# Reading a Binder Interface on Ribosome-Binding Factor A

The target is bacterial ribosome-binding factor A, shown here as a sequence that may be one domain of it.

Target sequence: MPSRRLFRVSESIRSVLARLVTRERTLEGKLITITGVEVSPDLRHAQVYVTHLDGSSPDADIIHTLNMLKEEWQGELNKTLHIKYTPRLHFHVDEAQRRGDRILQIMTEIEPPPSP

Starting binder sequence: SRAIEALRARIRYDRDNEMYGARIHFEVLETVLELYQQGTPEERREVMELFRQAKPMWEEALRRAAQ

Co-folded model of the target and the binder:
């Protein structure tokens, strides 16, 4: 069972990062979304999952740009959140969002109609 | 049957604790699909009933992730 505490911390981090993405000029036009954050039990690390809809940018370029912003964003988290440690951010392109959406679609299509 | 009861318990836990995070539900969705594909006809019916019950929660989590 997932931890309620870790989930709520993760959602607080996701919300702050989502606002930072909106303000960031180097990400303008990339259509970046923070789809989820997974915080380690010791609160020292956060795995940050993103999607992007810009077909012209390779995943590696997006991750590189995010890595250049990492220390600034960790500072903003520290200022905004009242947690014991500012977690170190690790950025990943989120493949799981598409897979989860696909499974939801598959199961919905399998669902039988009402009896004829 | 133990796997279906574990799935039922996880769905109830996520609902009772308002765990509306898209990524939290992806592992549950993978389990749902796996149990459906490998299940007997009765197990498939049970899995589909759980899916139907949980679907609004998963759709809400996806809406929140898109905001």
């Amino acid at each position: 069972m997932p931890s309620r505490r870790l989930f709520r911390v993760s959602e607080s981090i996701r919300s702050v990062l989502a606002r930072l993405v909106t303000r960031e000029r180097t990400l303008e036009g990339k259509l970046i979304t923070i789809t989820g954050v997974e915080v380690s039990p010791d609160l020292r690390h956060a795995q940050v999952y993103v999607t992007h809809l810009d077909g012209s940018s390779p995943d590696a370029d997006i991750i590189h740009t995010l890595n250049m912003l990492k220390e600034e964003w960790q500072g903003e988290l520290n200022k905004t959140l009242h947690i014991k440690y500012t977690p170190r951010l690790h950025f990943h392109v989120d493949e799981a969002q598409r897979r989860g959406d696909r499974i939801l679609q598959i199961m919905t299509e399998i669902e039988p109609p009402p009896s004829p | 049957s133990r796997a279906i009861e574990a799935l039922r318990a996880r769905i109830r836990y996520d609902r009772d604790n308002e765990m509306y995070g898209a990524r939290i539900h992806f592992e549950v969705l993978e389990t749902v699909l796996e149990l459906y594909q490998q299940g007997t006809p009765e197990e498939r019916r049970e899995v589909m009933e759980l899916f139907r019950q949980a679907k609004p929660m998963w759709e809400e989590a996806l809406r929140r992730a898109a905001q």

Every structure and every outcome below is a structure prediction model's view of the interface, computed and never measured at the bench.

## 1. F26->N + E30->Q

Does F26->N + E30->Q improve binding to the target? The reference, meaning the best design so far, is the starting binder.

Result: No, the mutant is predicted to bind worse, and the reference stays. Both substitutions sit on the binder's helix 2. F26 packs on the target's A96, Q97 and G100, while N26 keeps only A96, adding a hydrogen bond to its backbone. E30 forms a salt bridge with the target's R99, and Q30 keeps only I103. A likely factor is that neutral Q30 cannot pair with R99's charge, though the two changes are not separated.

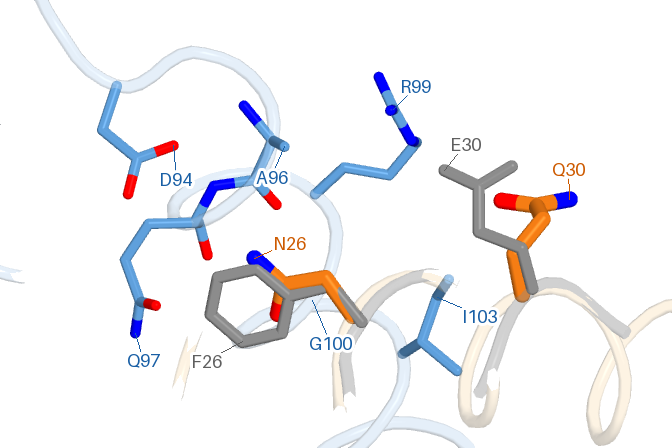
Close-up of F26->N + E30->Q with the target's A96, Q97, R99 and I103; the old side chains are gray, the new ones orange and the target's residues blue. Only one of the repeated predictions is pictured each time, with dashes for its possible hydrogen bonds; the text counts only contacts that most of the models share.

## 2. A22->L + L62->K

What happens to binding in the A22->L + L62->K variant?

Result: It likely goes up, by a large margin, and this mutant becomes the reference. On helix 2, A22 has almost no contact with the target, whereas L22 packs on T35 and Q97. On helix 3, L62 sits only loosely near the target's helix, while K62 packs on Q97 and D101 and forms a salt bridge with D101. The larger nonpolar side chain at 22 plausibly helps by covering more of the target, but the pair shares the credit.

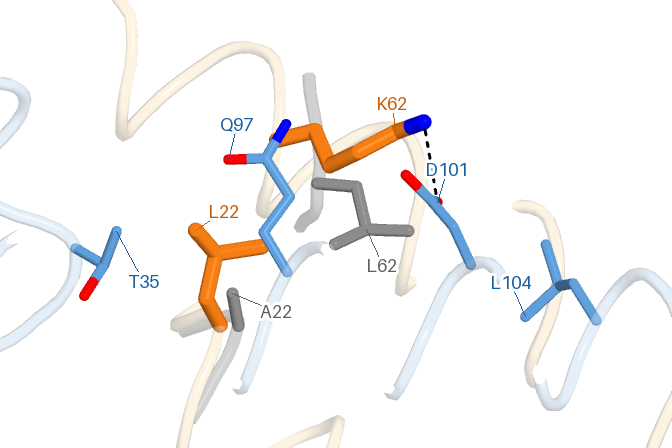
Close-up of A22->L + L62->K with the target's T35, Q97, D101 and L104.

## 3. L29->H + Y36->K

Explain what L29->H + Y36->K does to the binding of the binder.

Result: It impairs predicted binding severely, so the reference stays. In the reference, helix 2 lays L29 on the target's G100, I103 and L104, and Y36 on M107 and I110. The model cannot place the mutant with confidence, so no new contacts can be read. A reasonable inference is that H29 and K36 are too polar for this largely greasy surface. Which of them does more harm is unknown.

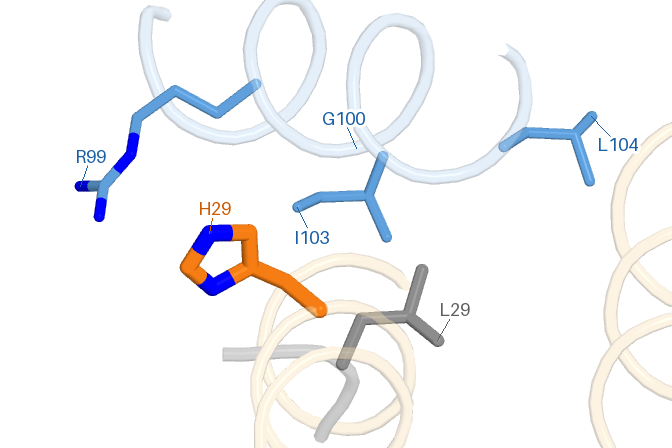
Close-up of L29->H with the target's R99, G100, I103 and L104.

## 4. R23->Y + V32->N + Y36->W

For the R23->Y + V32->N + Y36->W variant, indicate the direction of any change in binding to the target.

Result: Sharply downward: binding is predicted to deteriorate, and the reference stays. All three residues lie on helix 2. R23 makes salt bridges with the target's E38 and D94 and packs on Y49; Y23 retains only E38, through packing and a hydrogen bond. N32 nearly loses V32's contact with M107. W36 still packs on M107 and I110, as Y36 does. The missing positive charge at 23 is a likely contributor, although three changes arrive together.

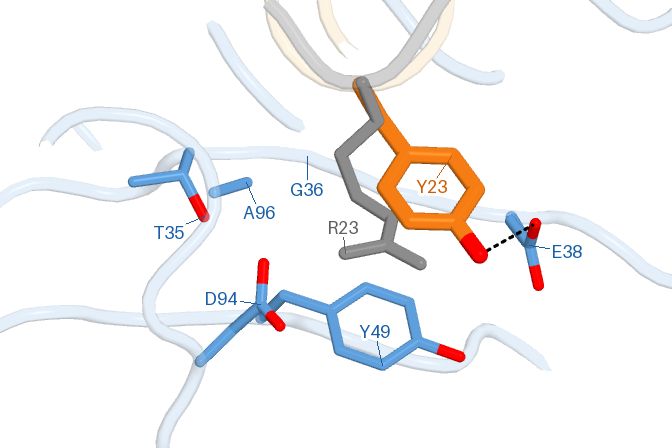
Close-up of R23->Y with the target's T35, G36, E38, Y49 and D94.

## 5. F26->K

Does F26->K make this binder stickier to the target?

Result: Yes, stickier by prediction, and the mutant becomes the reference. F26 packs on the target's A96, R99, G100 and I103; K26 keeps only A96 and R99. Nearby, R23 gains a backbone-to-backbone hydrogen bond with T35, and E30 now packs on R99. These contacts do not fully explain the gain, since K26 itself touches less of the target and carries the same charge as R99. What the result does suggest is that an aromatic ring is not required here.

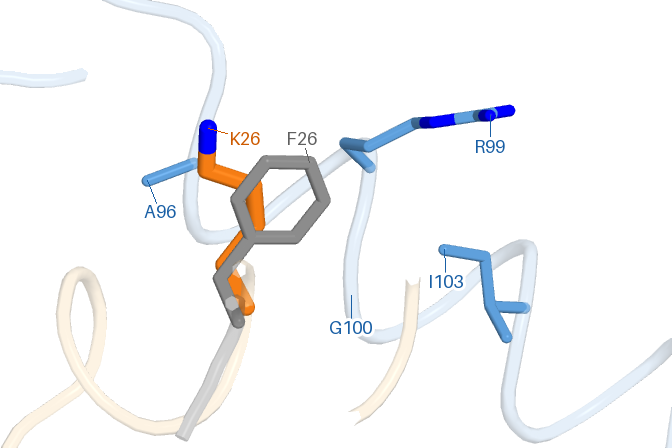
Close-up of F26->K with the target's A96, R99, G100 and I103.

## 6. D14->L + H25->L + K62->R

What happens to affinity for the target when D14->L + H25->L + K62->R is introduced into the binder?

Result: Predicted affinity rises, and this mutant becomes the reference. On helix 1, D14 only grazes the target's M1, while L14 packs on it. On helix 3, R62 keeps K62's salt bridge with D101 and adds packing on Q97. Position 25, on helix 2, has no steady target contact before or after. Nonpolar L14 against nonpolar M1 is a sensible match, but the gain belongs to the three substitutions jointly.

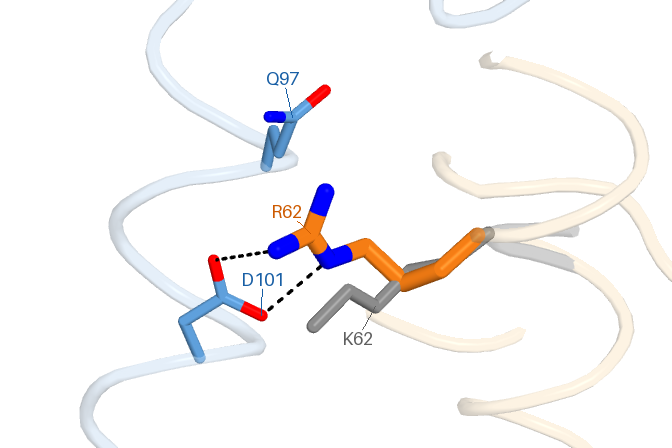
Close-up of K62->R with the target's Q97 and D101.

## 7. R10->W + M19->L + Q67->M

Does R10->W + M19->L + Q67->M improve binding to the target?

Result: No, it is predicted to make binding worse, and the reference stays. W10, on helix 1, packs on the target's M1 just as R10 does, but L14 loses its own packing there. In the loop after helix 1, M19 spans P2, R4 and F7, whereas L19 holds only F7. Position 67, near the binder's end, stays at the fringe. The reduced nonpolar contact around 19 and 14 may be the cost, though no single change can be blamed.

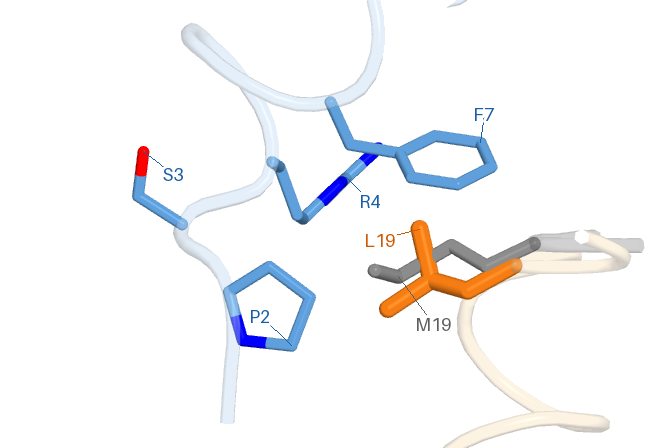
Close-up of M19->L with the target's P2, S3, R4 and F7.

## 8. R62->I

What happens to binding in the R62->I variant?

Result: It likely stays put, and the reference is kept. R62, on helix 3, packs on the target's Q97 and forms a salt bridge with D101. I62 keeps the first contact and gives up the second, because its side chain has no charge. The inference is that this salt bridge adds little to the predicted binding, perhaps because packing on Q97 is enough at this position.

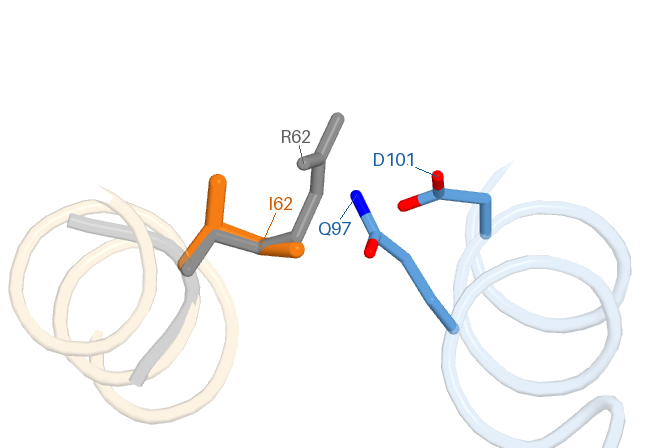
Close-up of R62->I with the target's Q97 and D101.

## 9. M48->R

Explain what M48->R does to the binding of the binder.

Result: It leaves predicted binding about unchanged, and the reference stays. M48, on helix 3, packs on the target's M107, I110 and E111. R48 gives up that packing but makes a hydrogen bond to the backbone of I110. The new polar contact may roughly offset the lost nonpolar one, which would make this a position where either kind of side chain is acceptable.

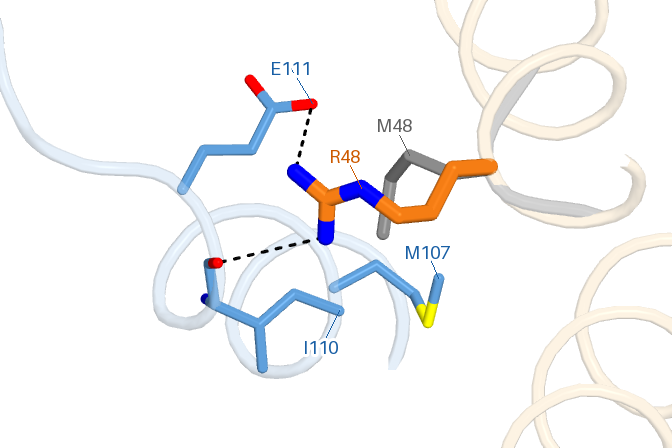
Close-up of M48->R with the target's M107, I110 and E111.

## 10. R23->N + W58->M + Q67->V

For the R23->N + W58->M + Q67->V variant, indicate the direction of any change in binding to the target.

Result: Steeply downward: predicted binding deteriorates, and the reference stays. R23 pairs with the target's E38 and D94 and packs on T35, G36 and Y49; N23 has only faint contact with E38 and Y49. On helix 3, W58 packs on Q97, G100, D101 and L104 and hydrogen-bonds to D101, while M58 merely grazes Q97 and L104. V67 remains peripheral. Losing the charge at 23 and the broad aromatic at 58 could both matter; this mutant cannot divide the blame.

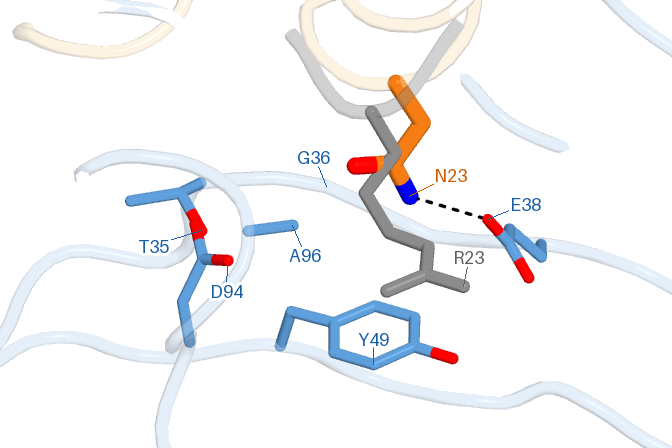
Close-up of R23->N with the target's T35, G36, E38, Y49 and D94.

## 11. Y20->G + R23->E + L29->Q

Does Y20->G + R23->E + L29->Q make this binder stickier to the target?

Result: No, far less sticky by prediction, and the reference stays. Y20, in the loop, hardly meets the target's F7. R23 holds the acidic pair E38 and D94, and L29 packs on G100 and I103. The model gives no trustworthy placement for the mutant, so its contacts stay unread. Placing negative E23 where the reference faces two negative residues is a plausible source of trouble, but the other two changes may contribute.

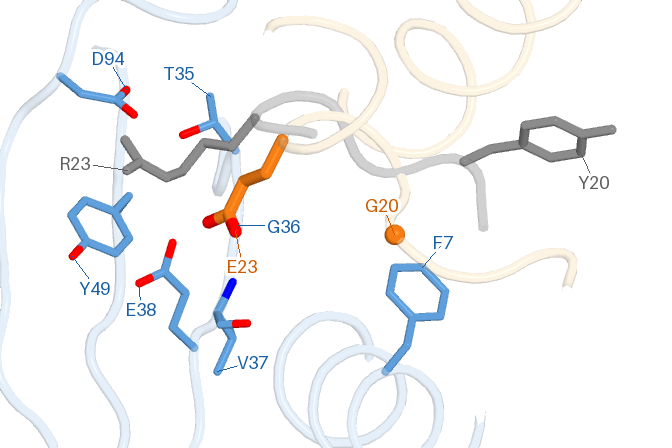
Close-up of R23->E + Y20->G, with the variant laid onto the earlier design's pose, and the target's F7, E38, Y49 and D94.

## 12. R23->E + F51->M + K55->L

What happens to affinity for the target when R23->E + F51->M + K55->L is introduced into the binder?

Result: Predicted affinity falls heavily, and the reference stays. This time the mutant's contacts can be read. E23 sits close to the target's E38 and D94, like charge facing like charge, in place of R23's salt bridges. On helix 3, M51 still packs on L104 and M107, and L55 still packs on L104. Charge repulsion at 23 is therefore the likeliest explanation, though the three substitutions are not tested apart here.

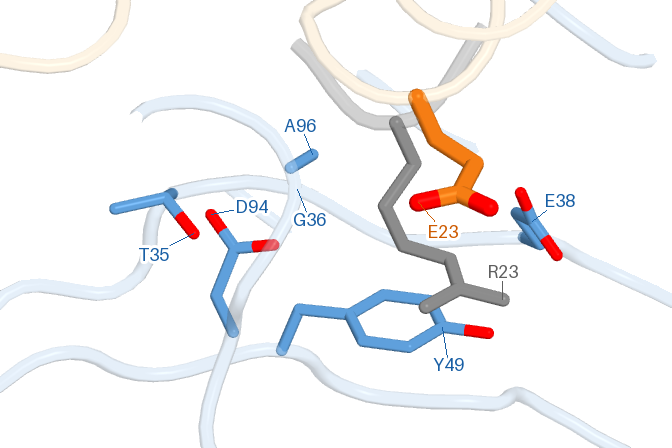
Close-up of R23->E with the target's T35, G36, E38, Y49 and D94.

## 13. E18->R + L33->G + K55->P

Does E18->R + L33->G + K55->P improve binding to the target?

Result: No, it is predicted to make binding much worse, and the reference stays. E18, in the loop, only brushes the target's F7. L33, on helix 2, packs on I103 and I106, and K55, on helix 3, packs on L104. The mutant has no reliable predicted placement. Proline commonly disrupts a helix and glycine has no side chain to pack, so damage to the binder's shape or its contacts is a fair guess; the mutant does not tell them apart.

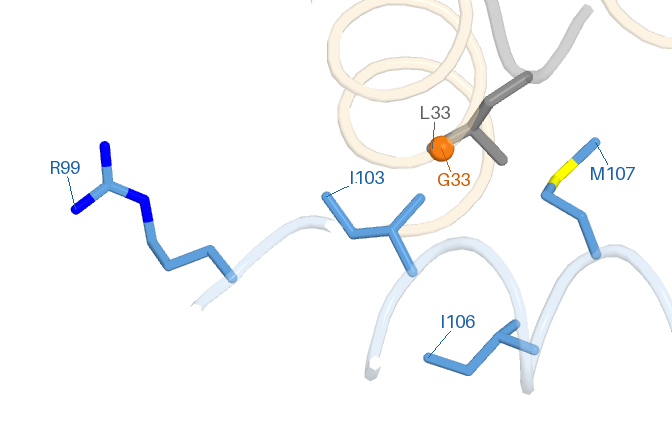
Close-up of L33->G with the target's R99, I103, I106 and M107.

## 14. F51->I + E59->Q + R62->H

What happens to binding in the F51->I + E59->Q + R62->H variant?

Result: It likely stays about the same, and the reference is kept. All three positions are on helix 3. I51 packs on the target's L104 and M107, as F51 does. E59 has only a marginal contact with L104, and Q59 has none that lasts. H62 still packs on Q97 and replaces the salt bridge to D101 with a hydrogen bond. The likely reading is that a nonpolar side chain at 51 suffices without a ring.

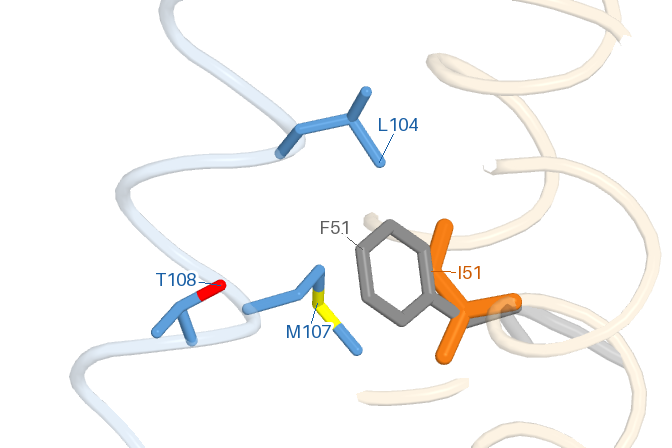
Close-up of F51->I with the target's L104, M107 and T108.

## 15. R23->M

Explain what R23->M does to the binding of the binder.

Result: It impairs predicted binding severely, and the reference stays. Only one residue changes, so the effect belongs to position 23. M23 still packs on the target's G36 and Y49, but the salt bridges with E38 and D94 disappear, along with the backbone hydrogen bond to T35. Methionine is long but uncharged, which suggests that reach and packing cannot replace a positive charge here.

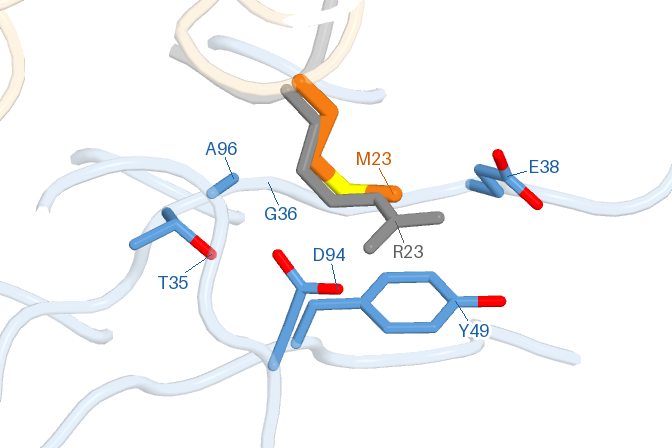
Close-up of R23->M with the target's T35, G36, E38, Y49 and D94.

## 16. M19->K + L29->F

For the M19->K + L29->F variant, indicate the direction of any change in binding to the target.

Result: Strongly downward: predicted binding deteriorates, and the reference stays. F29 keeps L29's packing on the target's G100 and I103 and adds L104. K19, by contrast, has no steady contact where M19 packs on P2, R4 and F7, and Y13, L14 and N17 lose packing on M1 or R4. Putting a positive charge near the target's R4 may push this end of the binder away, though F29 is not cleared.

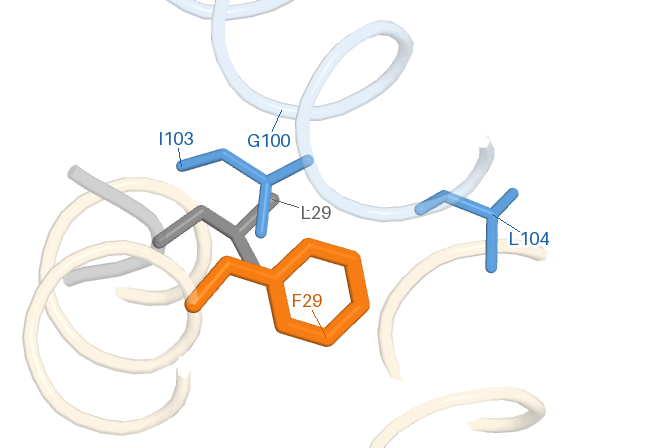
Close-up of L29->F with the target's G100, I103 and L104.

## 17. K26->A + W58->H + R62->L

Does K26->A + W58->H + R62->L make this binder stickier to the target?

Result: No, much less sticky by prediction, and the reference stays. A26 keeps A96 but loses the target's R99. H58 only skims G100, D101 and L104, where W58 packs firmly and hydrogen-bonds to D101. L62 barely reaches Q97 and has no salt bridge. The smaller ring at 58 probably covers too little surface, but the three losses overlap.

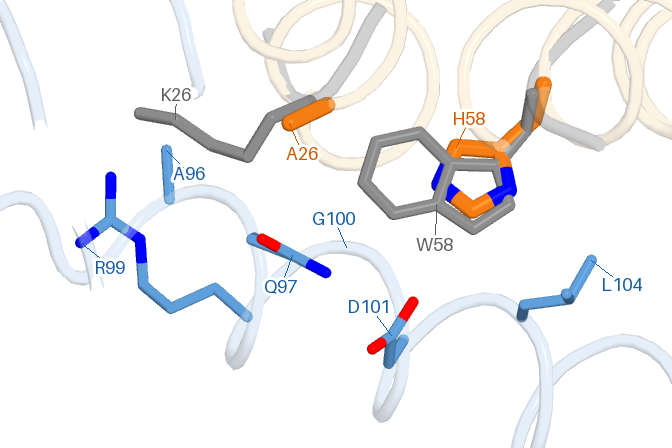
Close-up of W58->H + K26->A with the target's A96, Q97, R99, D101 and L104.

## 18. Y36->L + K55->E + A65->L

What happens to affinity for the target when Y36->L + K55->E + A65->L is introduced into the binder?

Result: Predicted affinity falls greatly, and the reference stays. Y36 packs on the target's M107 and I110, K55 packs on L104, and A65, late in helix 3, lightly touches R14, T33 and I34. The model has no confident placement for the mutant, so the contacts cannot explain the loss. L36 does lack the aromatic ring that both Y36 and W36 offer, which may be part of it.

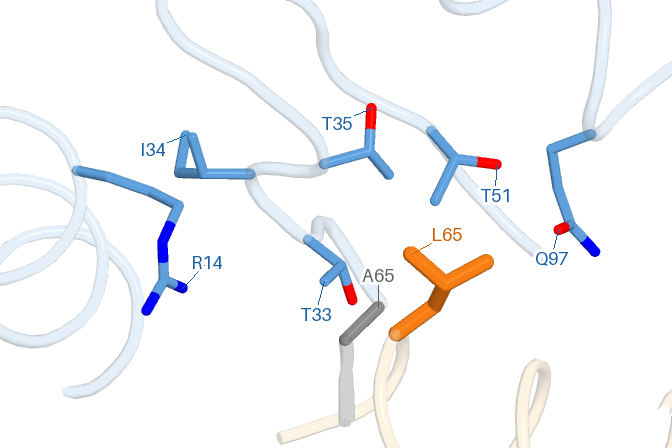
Close-up of A65->L with the target's R14, T33, I34, T35 and Q97.

## The best design

The best design is the mutant carrying D14->L + H25->L + K62->R on top of A22->L + L62->K and F26->K. It is predicted to bind far better than the starting binder.

Final binder sequence: SRAIEALRARIRYLRDNEMYGLRILKEVLETVLELYQQGTPEERREVMELFRQAKPMWEEARRRAAQ

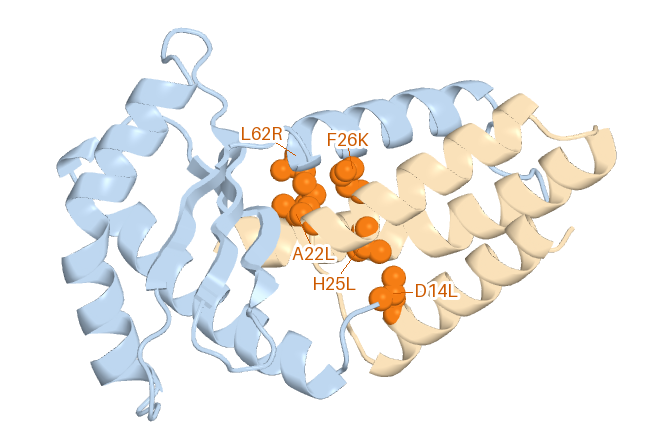
The whole final complex, with the target pale blue, the binder pale orange and the side chains that differ from the start shown as orange spheres.

## What this target wants from a binder

The predictions favor, above all, a positive charge at binder position 23, facing the target's E38 and D94. R23->M alone is enough to cause a large predicted loss, and every mutant that replaces R23 fares far worse. Avoid neutral or acidic side chains there.

Along the target's helix from A96 to I110, they favor keeping nonpolar L29 and L33, aromatic Y36 and broad W58. Mutants that alter these fare far worse, but always with other changes present, so the importance of each remains probable rather than shown. Position 51 seems to need only a nonpolar side chain. At 26, lysine is favored over phenylalanine, for reasons the contacts leave open. Keeping E30 opposite the target's R99 is sensible, though its value is not isolated.

At the target's first residues, M19 looks worth keeping and L14 is a reasonable partner for M1; both rest on combined changes. The same caution applies to L22 beside T35.

Positions 48 and 62 are more forgiving: M48->R and R62->I each leave predicted binding about level. They are better places to vary the binder than position 23.